Side-chain swaps in an antibody against TusA

The target was TusA, a small bacterial sulfurtransferase. The site comprised a largely hydrophobic loop and neighbouring helices, and the binder was an antibody Fv, numbered here sequentially along each chain.

Target sequence: MKIDQTIDIEKEHRSMKIDQTIDCIGVFCPMPIIKTKLALDVMKSGEVLEILADDAGFEKDLPAWCSSSGEKFIEIKKEGSTIKGYVMKK

Starting design: VH: EVQLVQSGAEVKKPGESLKISCKGSGYSFASYAIGWVRQMPGKGLEWMGIIDPEFGLTRYSPSFQGQVTISADKSISTAYLQWSSLKASDTAMYYCARIVVEEELLEVIDYWGQGTLVTVSS VL: QSVLTQPPSVSGAPGQRVTISCTGSSSNIGAGLDVHWYQQLPGTAPKLLIYGNNKRPSGVPDRFSGSKSGTSASLAITGLQSEDEADYYCQSDDNSVGWTVFGGGTKLTVL

Folding the sequences together gives this model.
Amino acid sequence: MKIDQTIDIEKEHRSMKIDQTIDCIGVFCPMPIIKTKLALDVMKSGEVLEILADDAGFEKDLPAWCSSSGEKFIEIKKEGSTIKGYVMKK
Amino acid sequence: EVQLVQSGAEVKKPGESLKISCKGSGYSFASYAIGWVRQMPGKGLEWMGIIDPEFGLTRYSPSFQGQVTISADKSISTAYLQWSSLKASDTAMYYCARIVVEEELLEVIDYWGQGTLVTVSS
Amino acid sequence: QSVLTQPPSVSGAPGQRVTISCTGSSSNIGAGLDVHWYQQLPGTAPKLLIYGNNKRPSGVPDRFSGSKSGTSASLAITGLQSEDEADYYCQSDDNSVGWTVFGGGTKLTVL
């Protein structure tokens, strides 16, 4: 099955295909990052992980971890108290 | 199999620095968080803080924020707990602990080190 | 004062059943957060006894069991044996303080 070929970087930020979602609501630093790393370890290159979190530090930690680990940070969206992180497995 | 082996007992004077270690073996060290737990003589368990050894991200219990430094060197599968200036009140047993990160579990300790006794007296 | 309250001590005779309570609040157990239990034998490091409220790791006998209701959790030990003499600690995350906490500990004496 082909991936949605209308998706580009900008569309991935707004209407991207999500391959896996992990729920880290109520989970405290550093556990959301550790769970993100474990989820990505079993994903295929090019797949997108959505992470739901409410730990305030996650907004800063996720892009920093992506920079350190080499995984592709896509974006952070905030919806109320929920922080939604988006990372593409490299 | 999985082992957490801590450095030996320490006898120190107030004002001295100290760094104790916890070496993990039998598992992928960088894949699990390491926590530190204090037990003062005759007292219960107190959570001190956690580190992700791969990324170096730490979280401290409020009581220990600014009082100790938690660090790790993943190249030698070792976590550390460090004081810049010991107090007599730091006399305690210190345990390192491996945190389960699989499934929906939150901060479950599945393996403990044998403990490091730190005695601080003048 | 501990956020999770345990009785300081409990006792029982060999073969009997004892329970150890862990009383929390709406910010921890009452928020639906899981409870874990650790056993610390005299002079040793703690070990995991019960996790996820009621699950036993490999090697823990089925005479140890856990339960949770409302804002409290309970550890039950049946068929009490002399080697069960130890300190027992509950653990749960607490949303109010944003970190994990231990109960104050319970010394079990086997008479």
């Amino acid at each position: 099955m082909k991936i949605d070929q209308t998706i580009d970087i900008e569309k991935e930020h707004r209407s991207m295909k999500i391959d896996q979602t992990i729920d880290c609501i109520g989970v405290f630093c550093p556990m959301p990052i550790i769970k993100t790393k474990l989820a990505l370890d079993v994903m295929k290159s090019g797949e997108v992980l959505e992470i739901l979190a409410d730990d305030a530090g996650f907004e800063k930690d996720l892009p920093a971890w992506c920079s350190s680990s080499g995984e592709k940070f896509i974006e952070i969206k905030k919806e109320g108290s929920t922080i939604k992180g988006y990372v593409m497995k490299k | 199999e999985v082992q957490l082996v801590q450095s030996g007992a320490e006898v120190k004077k107030p004002g001295e620095s100290l760094k104790i270690s916890c070496k993990g073996s039998g598992y992928s060290f960088a894949s699990y968080a390491i926590g530190w737990v204090r037990q003062m003589p005759g007292k219960g368990l107190e959570w001190m803080g956690i580190i992700d050894p791969e990324f170096g991200l730490t979280r401290y219990s409020p009581s220990f924020q600014g009082q100790v430094t938690i660090s790790a060197d993943k190249s030698i599968s070792t976590a550390y707990l460090q004081w810049s200036s010991l107090k007599a009140s730091d006399t305690a047993m210190y345990y390192c602990a491996r945190i389960v990160v699989e499934e929906e579990l939150l901060e479950v300790i599945d393996y403990w080190g044998q403990g490091t006794l730190v005695t601080v007296s003048s | 004062q501990s956020v999770l309250t345990q009785p300081p001590s409990v006792s029982g005779a060999p073969g009997q059943r004892v329970t150890i309570s862990c009383t929390g609040s709406s910010s921890n157990i009452g928020a639906g957060l899981d409870v874990h239990w650790y056993q610390q034998l005299p002079g040793t490091a703690p070990k995991l006894l019960i996790y996820g409220n009621n699950k036993r790791p490999s090697g823990v006998p089925d005479r140890f069991s856990g339960s949770k209701s409302g804002t409290s959790a309970s550890l039950a030990i049946t068929g009490l044996q002399s080697e069960d003499e130890a300190d027992y600690y509950c653990q749960s995350d607490d949303n109010s303080v944003g970190w994990t906490v231990f109960g104050g500990g319970t010394k079990l004496t086997v008479l």

At the start, the heavy chain covered target loop residues V27, C29 and P30, one helical stretch from M31 to L38 and another from D61 to S68. The light chain met target F28. All structures, and all verdicts on whether a swap helped, hurt or left binding alone, came from computation rather than measurement. Each round was compared with the parent, the best design up to that point.

1. Heavy-chain R59M was predicted to weaken binding, and the parent stayed. The arginine, in CDR-H2, had rested against target C29. Methionine offered length without charge, but the variant could not be placed reliably, so its contacts were unknown.

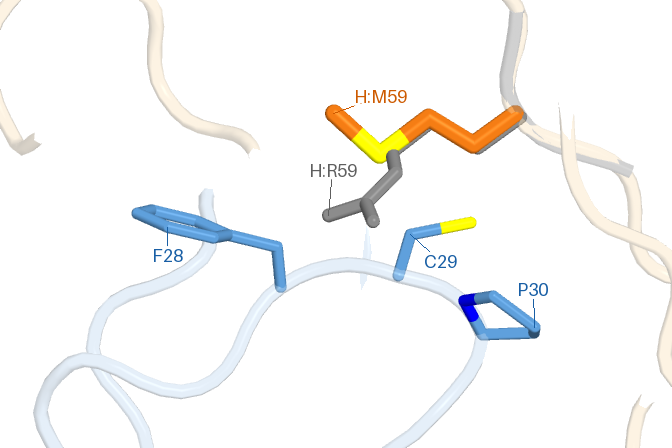
Heavy-chain R59M laid onto the parent's pose, with the old side chain gray, the new one orange and target F28, C29 and P30 blue. Throughout, dashed lines are the polar contacts of just the one model drawn; the text follows the consensus of the predictions, so the two can differ.

2. Light-chain W99T left predicted binding about the same and was not adopted. This CDR-L3 position only grazed target F28 with either side chain, suggesting that the large indole ring contributed little there.

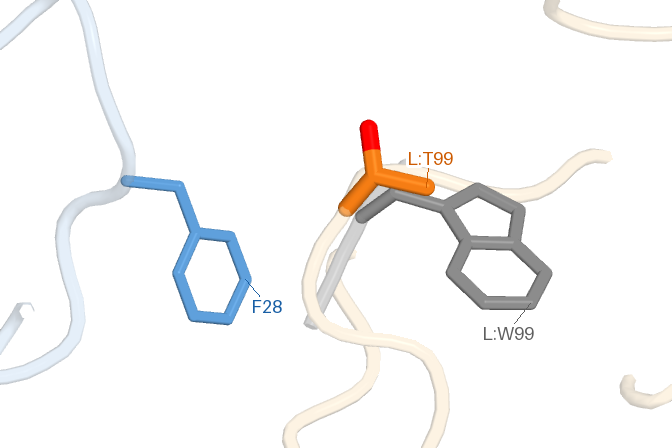
Light-chain W99T beside target F28.

3. Heavy-chain S31R/light-chain D93N was predicted to strengthen binding, and the pair was carried forward. In CDR-H1, serine had scarcely reached target I34 and L38, whereas arginine lay against L38 and formed a salt bridge with target D41. In CDR-L3, asparagine kept aspartate's contact with target F28 and added a hydrogen bond to the backbone of target G26, plausibly because an amide can donate one. Heavy-chain A30 lost its backbone hydrogen bond to target K37. Neither swap was tested alone, so neither could take the credit.

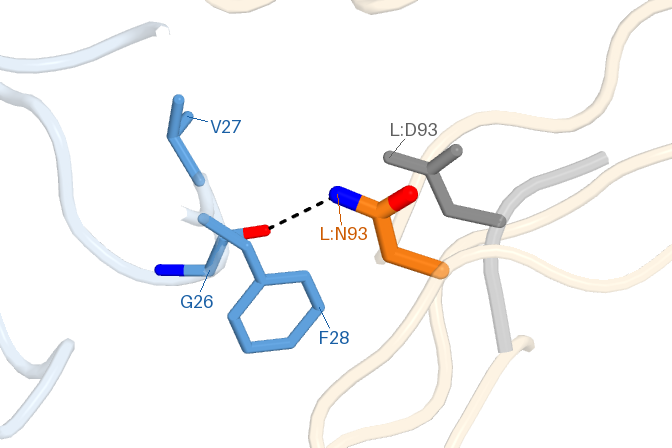
Light-chain D93N with target G26, V27 and F28.

4. Predicted binding weakened with heavy-chain D52S, which was dropped. Serine preserved this CDR-H2 position's contacts with target P30 and I34 but gave up the salt bridge to target K37. Heavy-chain F55 shifted its contacts, while heavy-chain R31 lost its bridge to target D41 and heavy-chain L57 left target D61. The carboxylate probably helped to seat the surrounding loops.

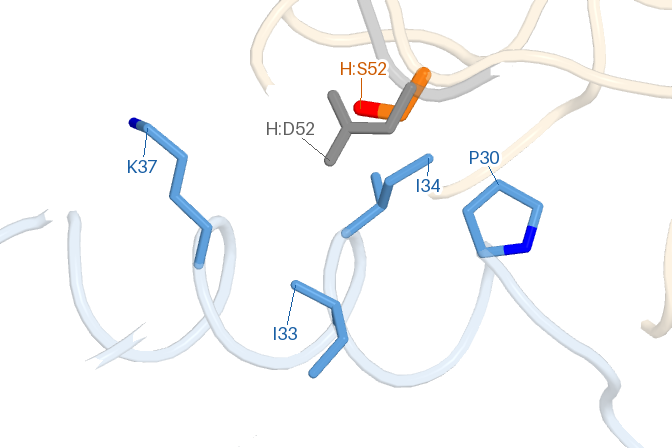
Heavy-chain D52S with target P30, I33, I34 and K37.

5. Heavy-chain R59L was expected to weaken binding and was set aside. In this parent, the arginine both touched target C29 and formed a salt bridge with target D55. Leucine could not supply that charge pairing, a likely cost, although the variant gave no dependable model to confirm it.

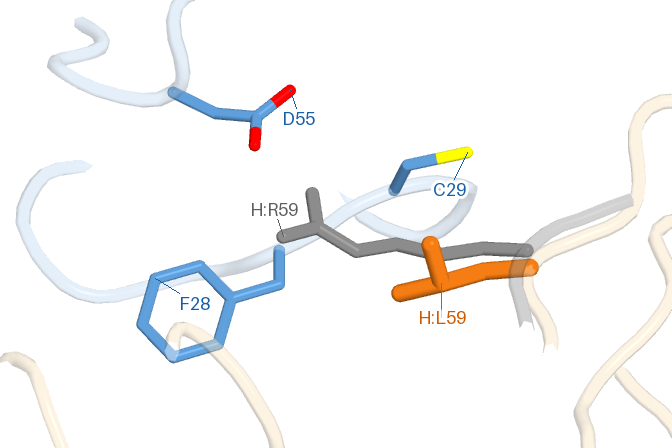
Heavy-chain R59L near target F28, C29 and D55.

6. Heavy-chain L106F strengthened predicted binding and entered the parent. Leucine, in CDR-H3, had held no consistent contact in the preceding design, while phenylalanine settled against target V27. The broader ring probably reached this hydrophobic side chain more easily. Heavy-chain R31 also came against target K37, a meeting of like charges that did not cancel the gain.

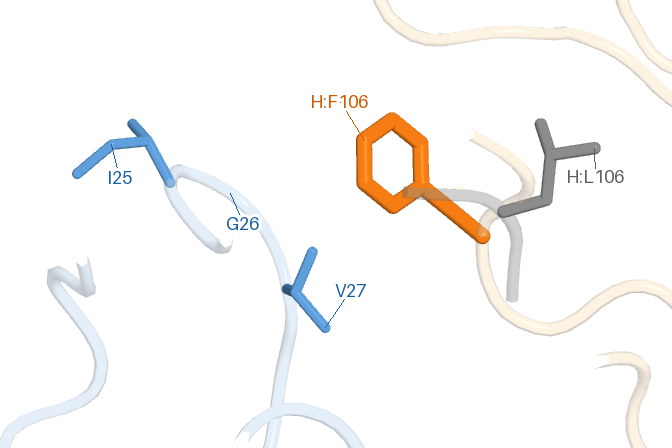
Heavy-chain L106F with target I25, G26 and V27.

7. Heavy-chain R59G was predicted to weaken binding greatly and was rejected. Glycine only brushed target C29 and P30, giving up arginine's close fit on C29 and its bridge to target D55. Heavy-chain F55 also slipped off target A64. With methionine and leucine also faring worse, the position appeared to need both reach and positive charge.

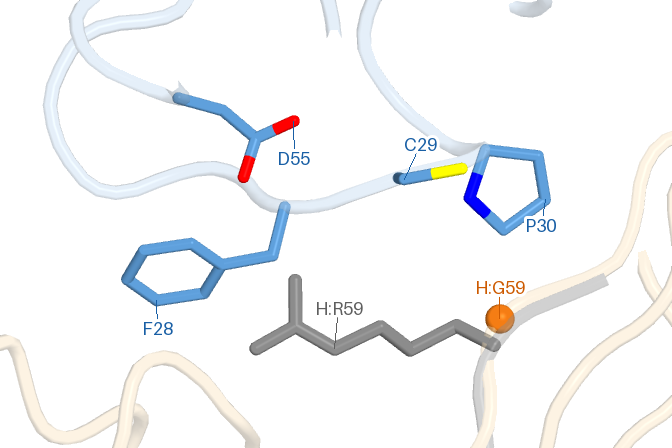
Heavy-chain R59G with target F28, C29, P30 and D55.

8. With heavy-chain V100G, binding was predicted to strengthen, and the swap was kept. Neither residue made more than glancing contact with target M31. Elsewhere in CDR-H3, however, F106 gained contact with target M31 and E107 with target V27, while heavy-chain V101 left M31. Heavy-chain R31 also eased off target K37. Glycine's backbone freedom may have let its neighbours settle more favorably.

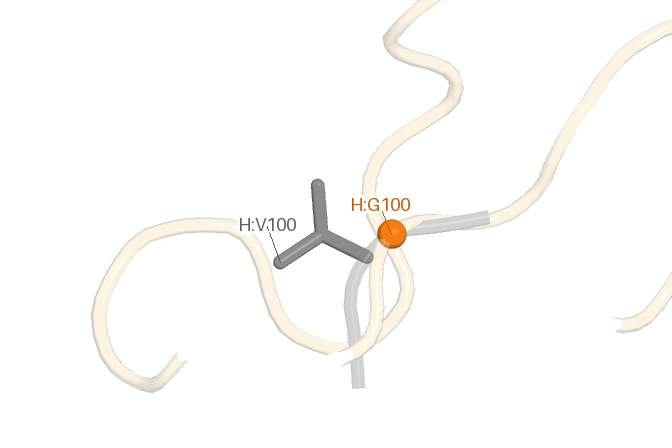
Heavy-chain V100G, with no target residue near enough to be drawn.

9. Light-chain N95K made no appreciable difference to computed binding, so the parent stood. The CDR-L3 asparagine had skimmed target G26 and F28, and lysine formed a salt bridge with target D54. The cost of desolvating and ordering a flexible charged side chain may have offset the attraction.

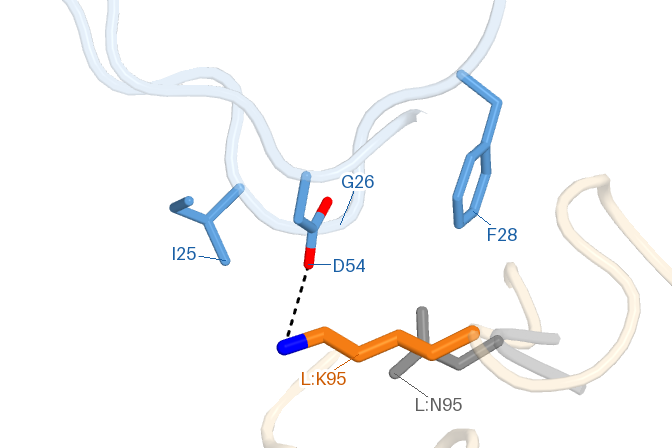
Light-chain N95K with target I25, G26, F28 and D54.

10. Light-chain L33W was predicted to weaken binding and was discarded. In CDR-L1, tryptophan pressed against target G26, which leucine had hardly touched. Meanwhile, light-chain N93 lost its hydrogen bond to that glycine's backbone, and heavy-chain E107 lost target V27. The added bulk seemed to displace more useful contacts than the one it made.

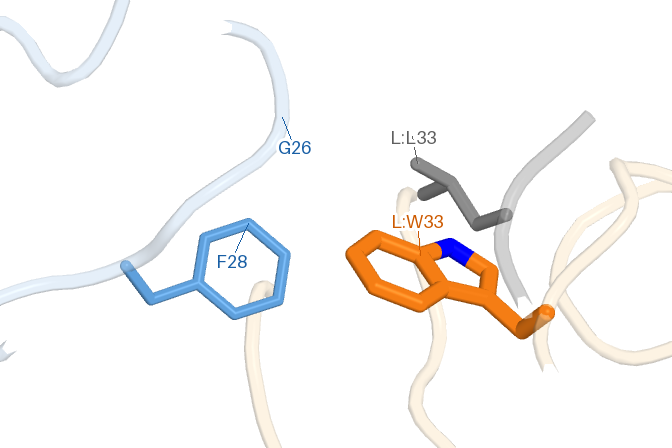
Light-chain L33W beside target G26 and F28.

11. Modelled binding held steady with heavy-chain E107N, which was not retained. The CDR-H3 glutamate had lain against target V27 and M31 and hydrogen-bonded to the backbone of target F28. Asparagine kept only a faint touch on M31, suggesting that those interactions brought little net benefit.

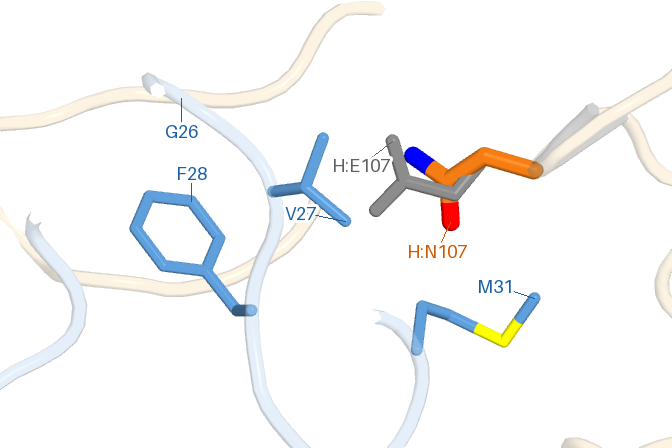
Heavy-chain E107N with target G26, V27, F28 and M31.

12. Light-chain G98Y was predicted to leave binding essentially unchanged, and the parent remained. Like glycine, tyrosine at this CDR-L3 position stayed at the fringe of target F28. Placing an aromatic ring near another did not in itself produce close packing.

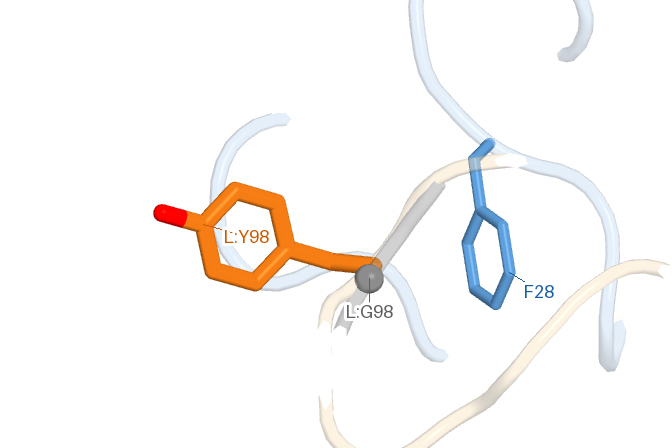
Light-chain G98Y near target F28.

13. Heavy-chain F55L/V101L sharply weakened predicted binding and was dropped. In the parent, F55 of CDR-H2 sat on target A64, W65 and S68, and V101 of CDR-H3 on target I34 and L38. No trustworthy pose emerged for the variant. Both swaps preserved hydrophobicity, so shape probably mattered, but the loss could not be assigned to either one.

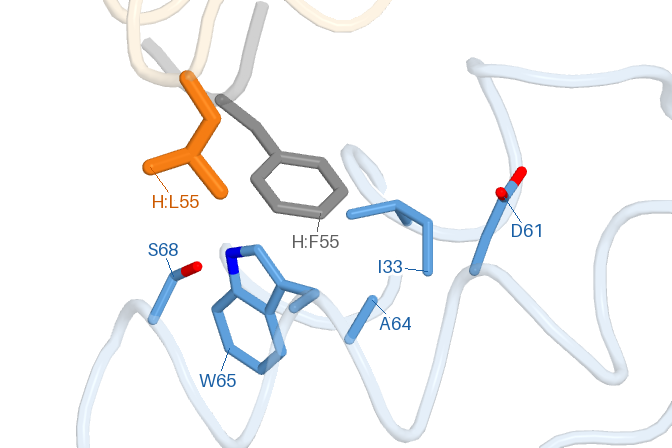
Heavy-chain F55L with target I33, D61, A64, W65 and S68.

14. Heavy-chain A30T/light-chain G98E had little effect on predicted binding and was not carried forward. In CDR-H1, a marginal contact with target K37 became a backbone hydrogen bond, and the light-chain glutamate leaned on target F28, which glycine had only grazed. Either these additions were worth little or the swaps offset each other.

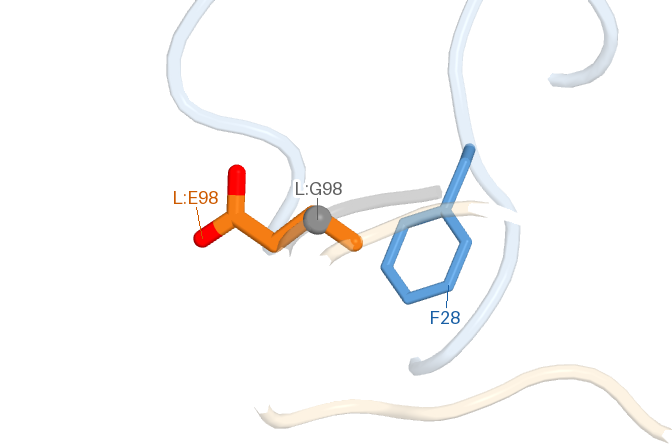
Light-chain G98E beside target F28.

15. Light-chain W99T, tried on the current parent, was predicted to strengthen binding and was adopted. Both residues again made only slight contact with target F28, so the contacts did not explain the gain. The contrast with round 2 suggested that the effect depended on swaps adopted in between.

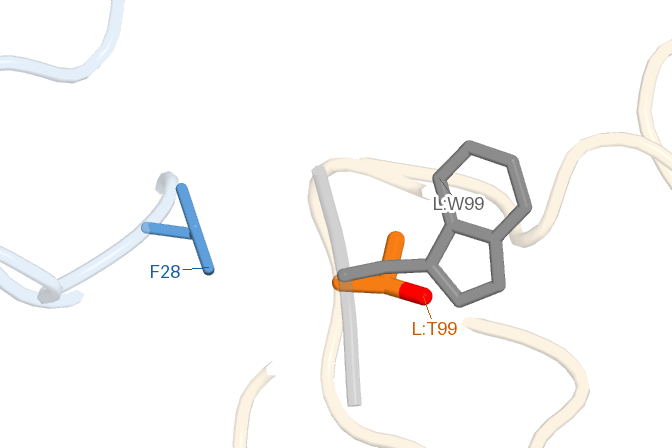
Light-chain W99T with target F28.

16. Heavy-chain I50L was predicted to weaken binding severely, leaving the parent in place. Leucine kept this CDR-H2 position's contact with target P30 and added target M31, while heavy-chain R59 gained contact with target F28 and a hydrogen bond to the backbone of target C29. However, heavy-chain F55 lost target A64 and S68, and heavy-chain L57 lost C29. Moving the side-chain branch may have favored the target's loop at the expense of its helix.

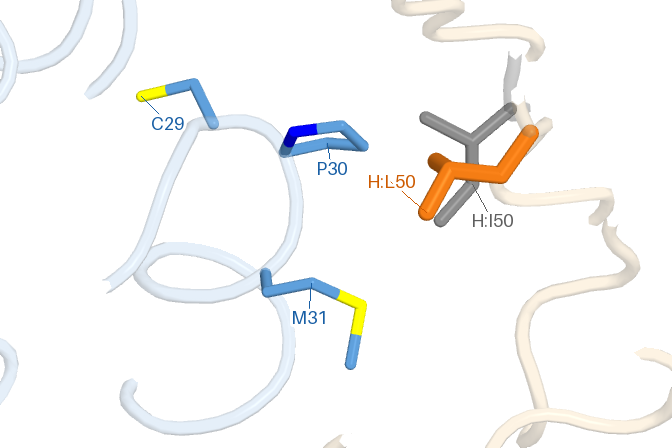
Heavy-chain I50L with target C29, P30 and M31.

17. Heavy-chain E107I weakened computed binding and was rejected. Glutamate had rested on target V27 and M31, whereas isoleucine scarcely reached M31, and heavy-chain F106 lost that methionine too. New contacts from heavy-chain A30 and R31 to target K37 did not compensate. Since asparagine had been tolerated in an earlier parent, the branched, nonpolar side chain was a likelier cause than the missing charge.

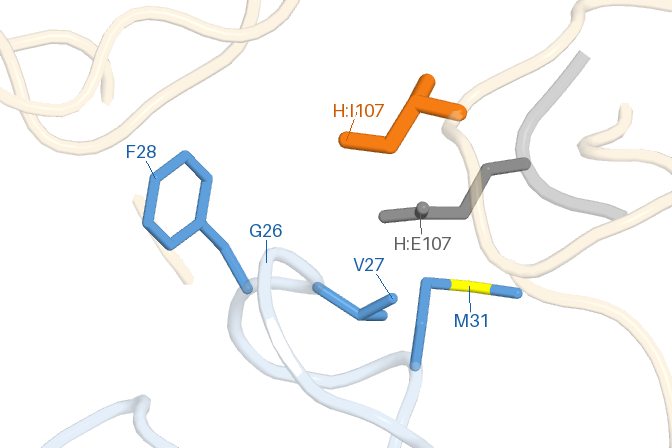
Heavy-chain E107I with target G26, V27, F28 and M31.

The best design came from round 15 and carried heavy-chain S31R/V100G/L106F and light-chain D93N/W99T. It was predicted to bind far more strongly than the start, and its interface was modelled with confidence.

Final design: VH: EVQLVQSGAEVKKPGESLKISCKGSGYSFARYAIGWVRQMPGKGLEWMGIIDPEFGLTRYSPSFQGQVTISADKSISTAYLQWSSLKASDTAMYYCARIGVEEELFEVIDYWGQGTLVTVSS VL: QSVLTQPPSVSGAPGQRVTISCTGSSSNIGAGLDVHWYQQLPGTAPKLLIYGNNKRPSGVPDRFSGSKSGTSASLAITGLQSEDEADYYCQSNDNSVGTTVFGGGTKLTVL

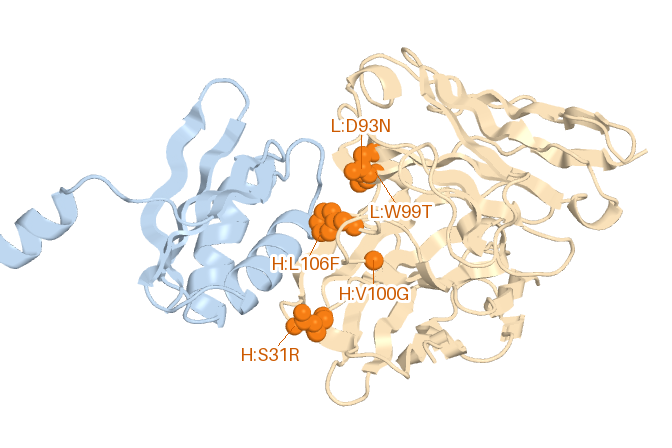
The whole final complex, with the target pale blue, the binder pale orange and side chains that differ from the start as orange spheres.

Overall, the predictions favored a closely fitted hydrophobic centre with charged partners at its edges. In the heavy chain, this meant isoleucine at 50 on target P30, leucine at 57 on target C29 and P30, and phenylalanine at 55 against target A64, W65 and S68. Heavy-chain R59 paired with target D55, and heavy-chain E54 with target K37. Aspartate was preferred to serine at heavy-chain 52, although its salt bridge was absent from the final model.

In CDR-H3, the predictions favored glycine at 100 between hydrophobic I99 and V101, with an aromatic ring at 106 covering target V27, M31 and K35. The light chain did best with a small threonine at 99 and an amide at 93 facing the backbone of target G26. That amide was favored jointly with heavy-chain R31, which kept no steady contact in the final model.

The swaps to avoid, by these predictions, were uncharged residues at heavy-chain 52 or 59, a bulky ring at light-chain 33, isoleucine at heavy-chain 107, and the seemingly mild heavy-chain I50L and F55L/V101L. An added contact alone was no assurance of stronger predicted binding.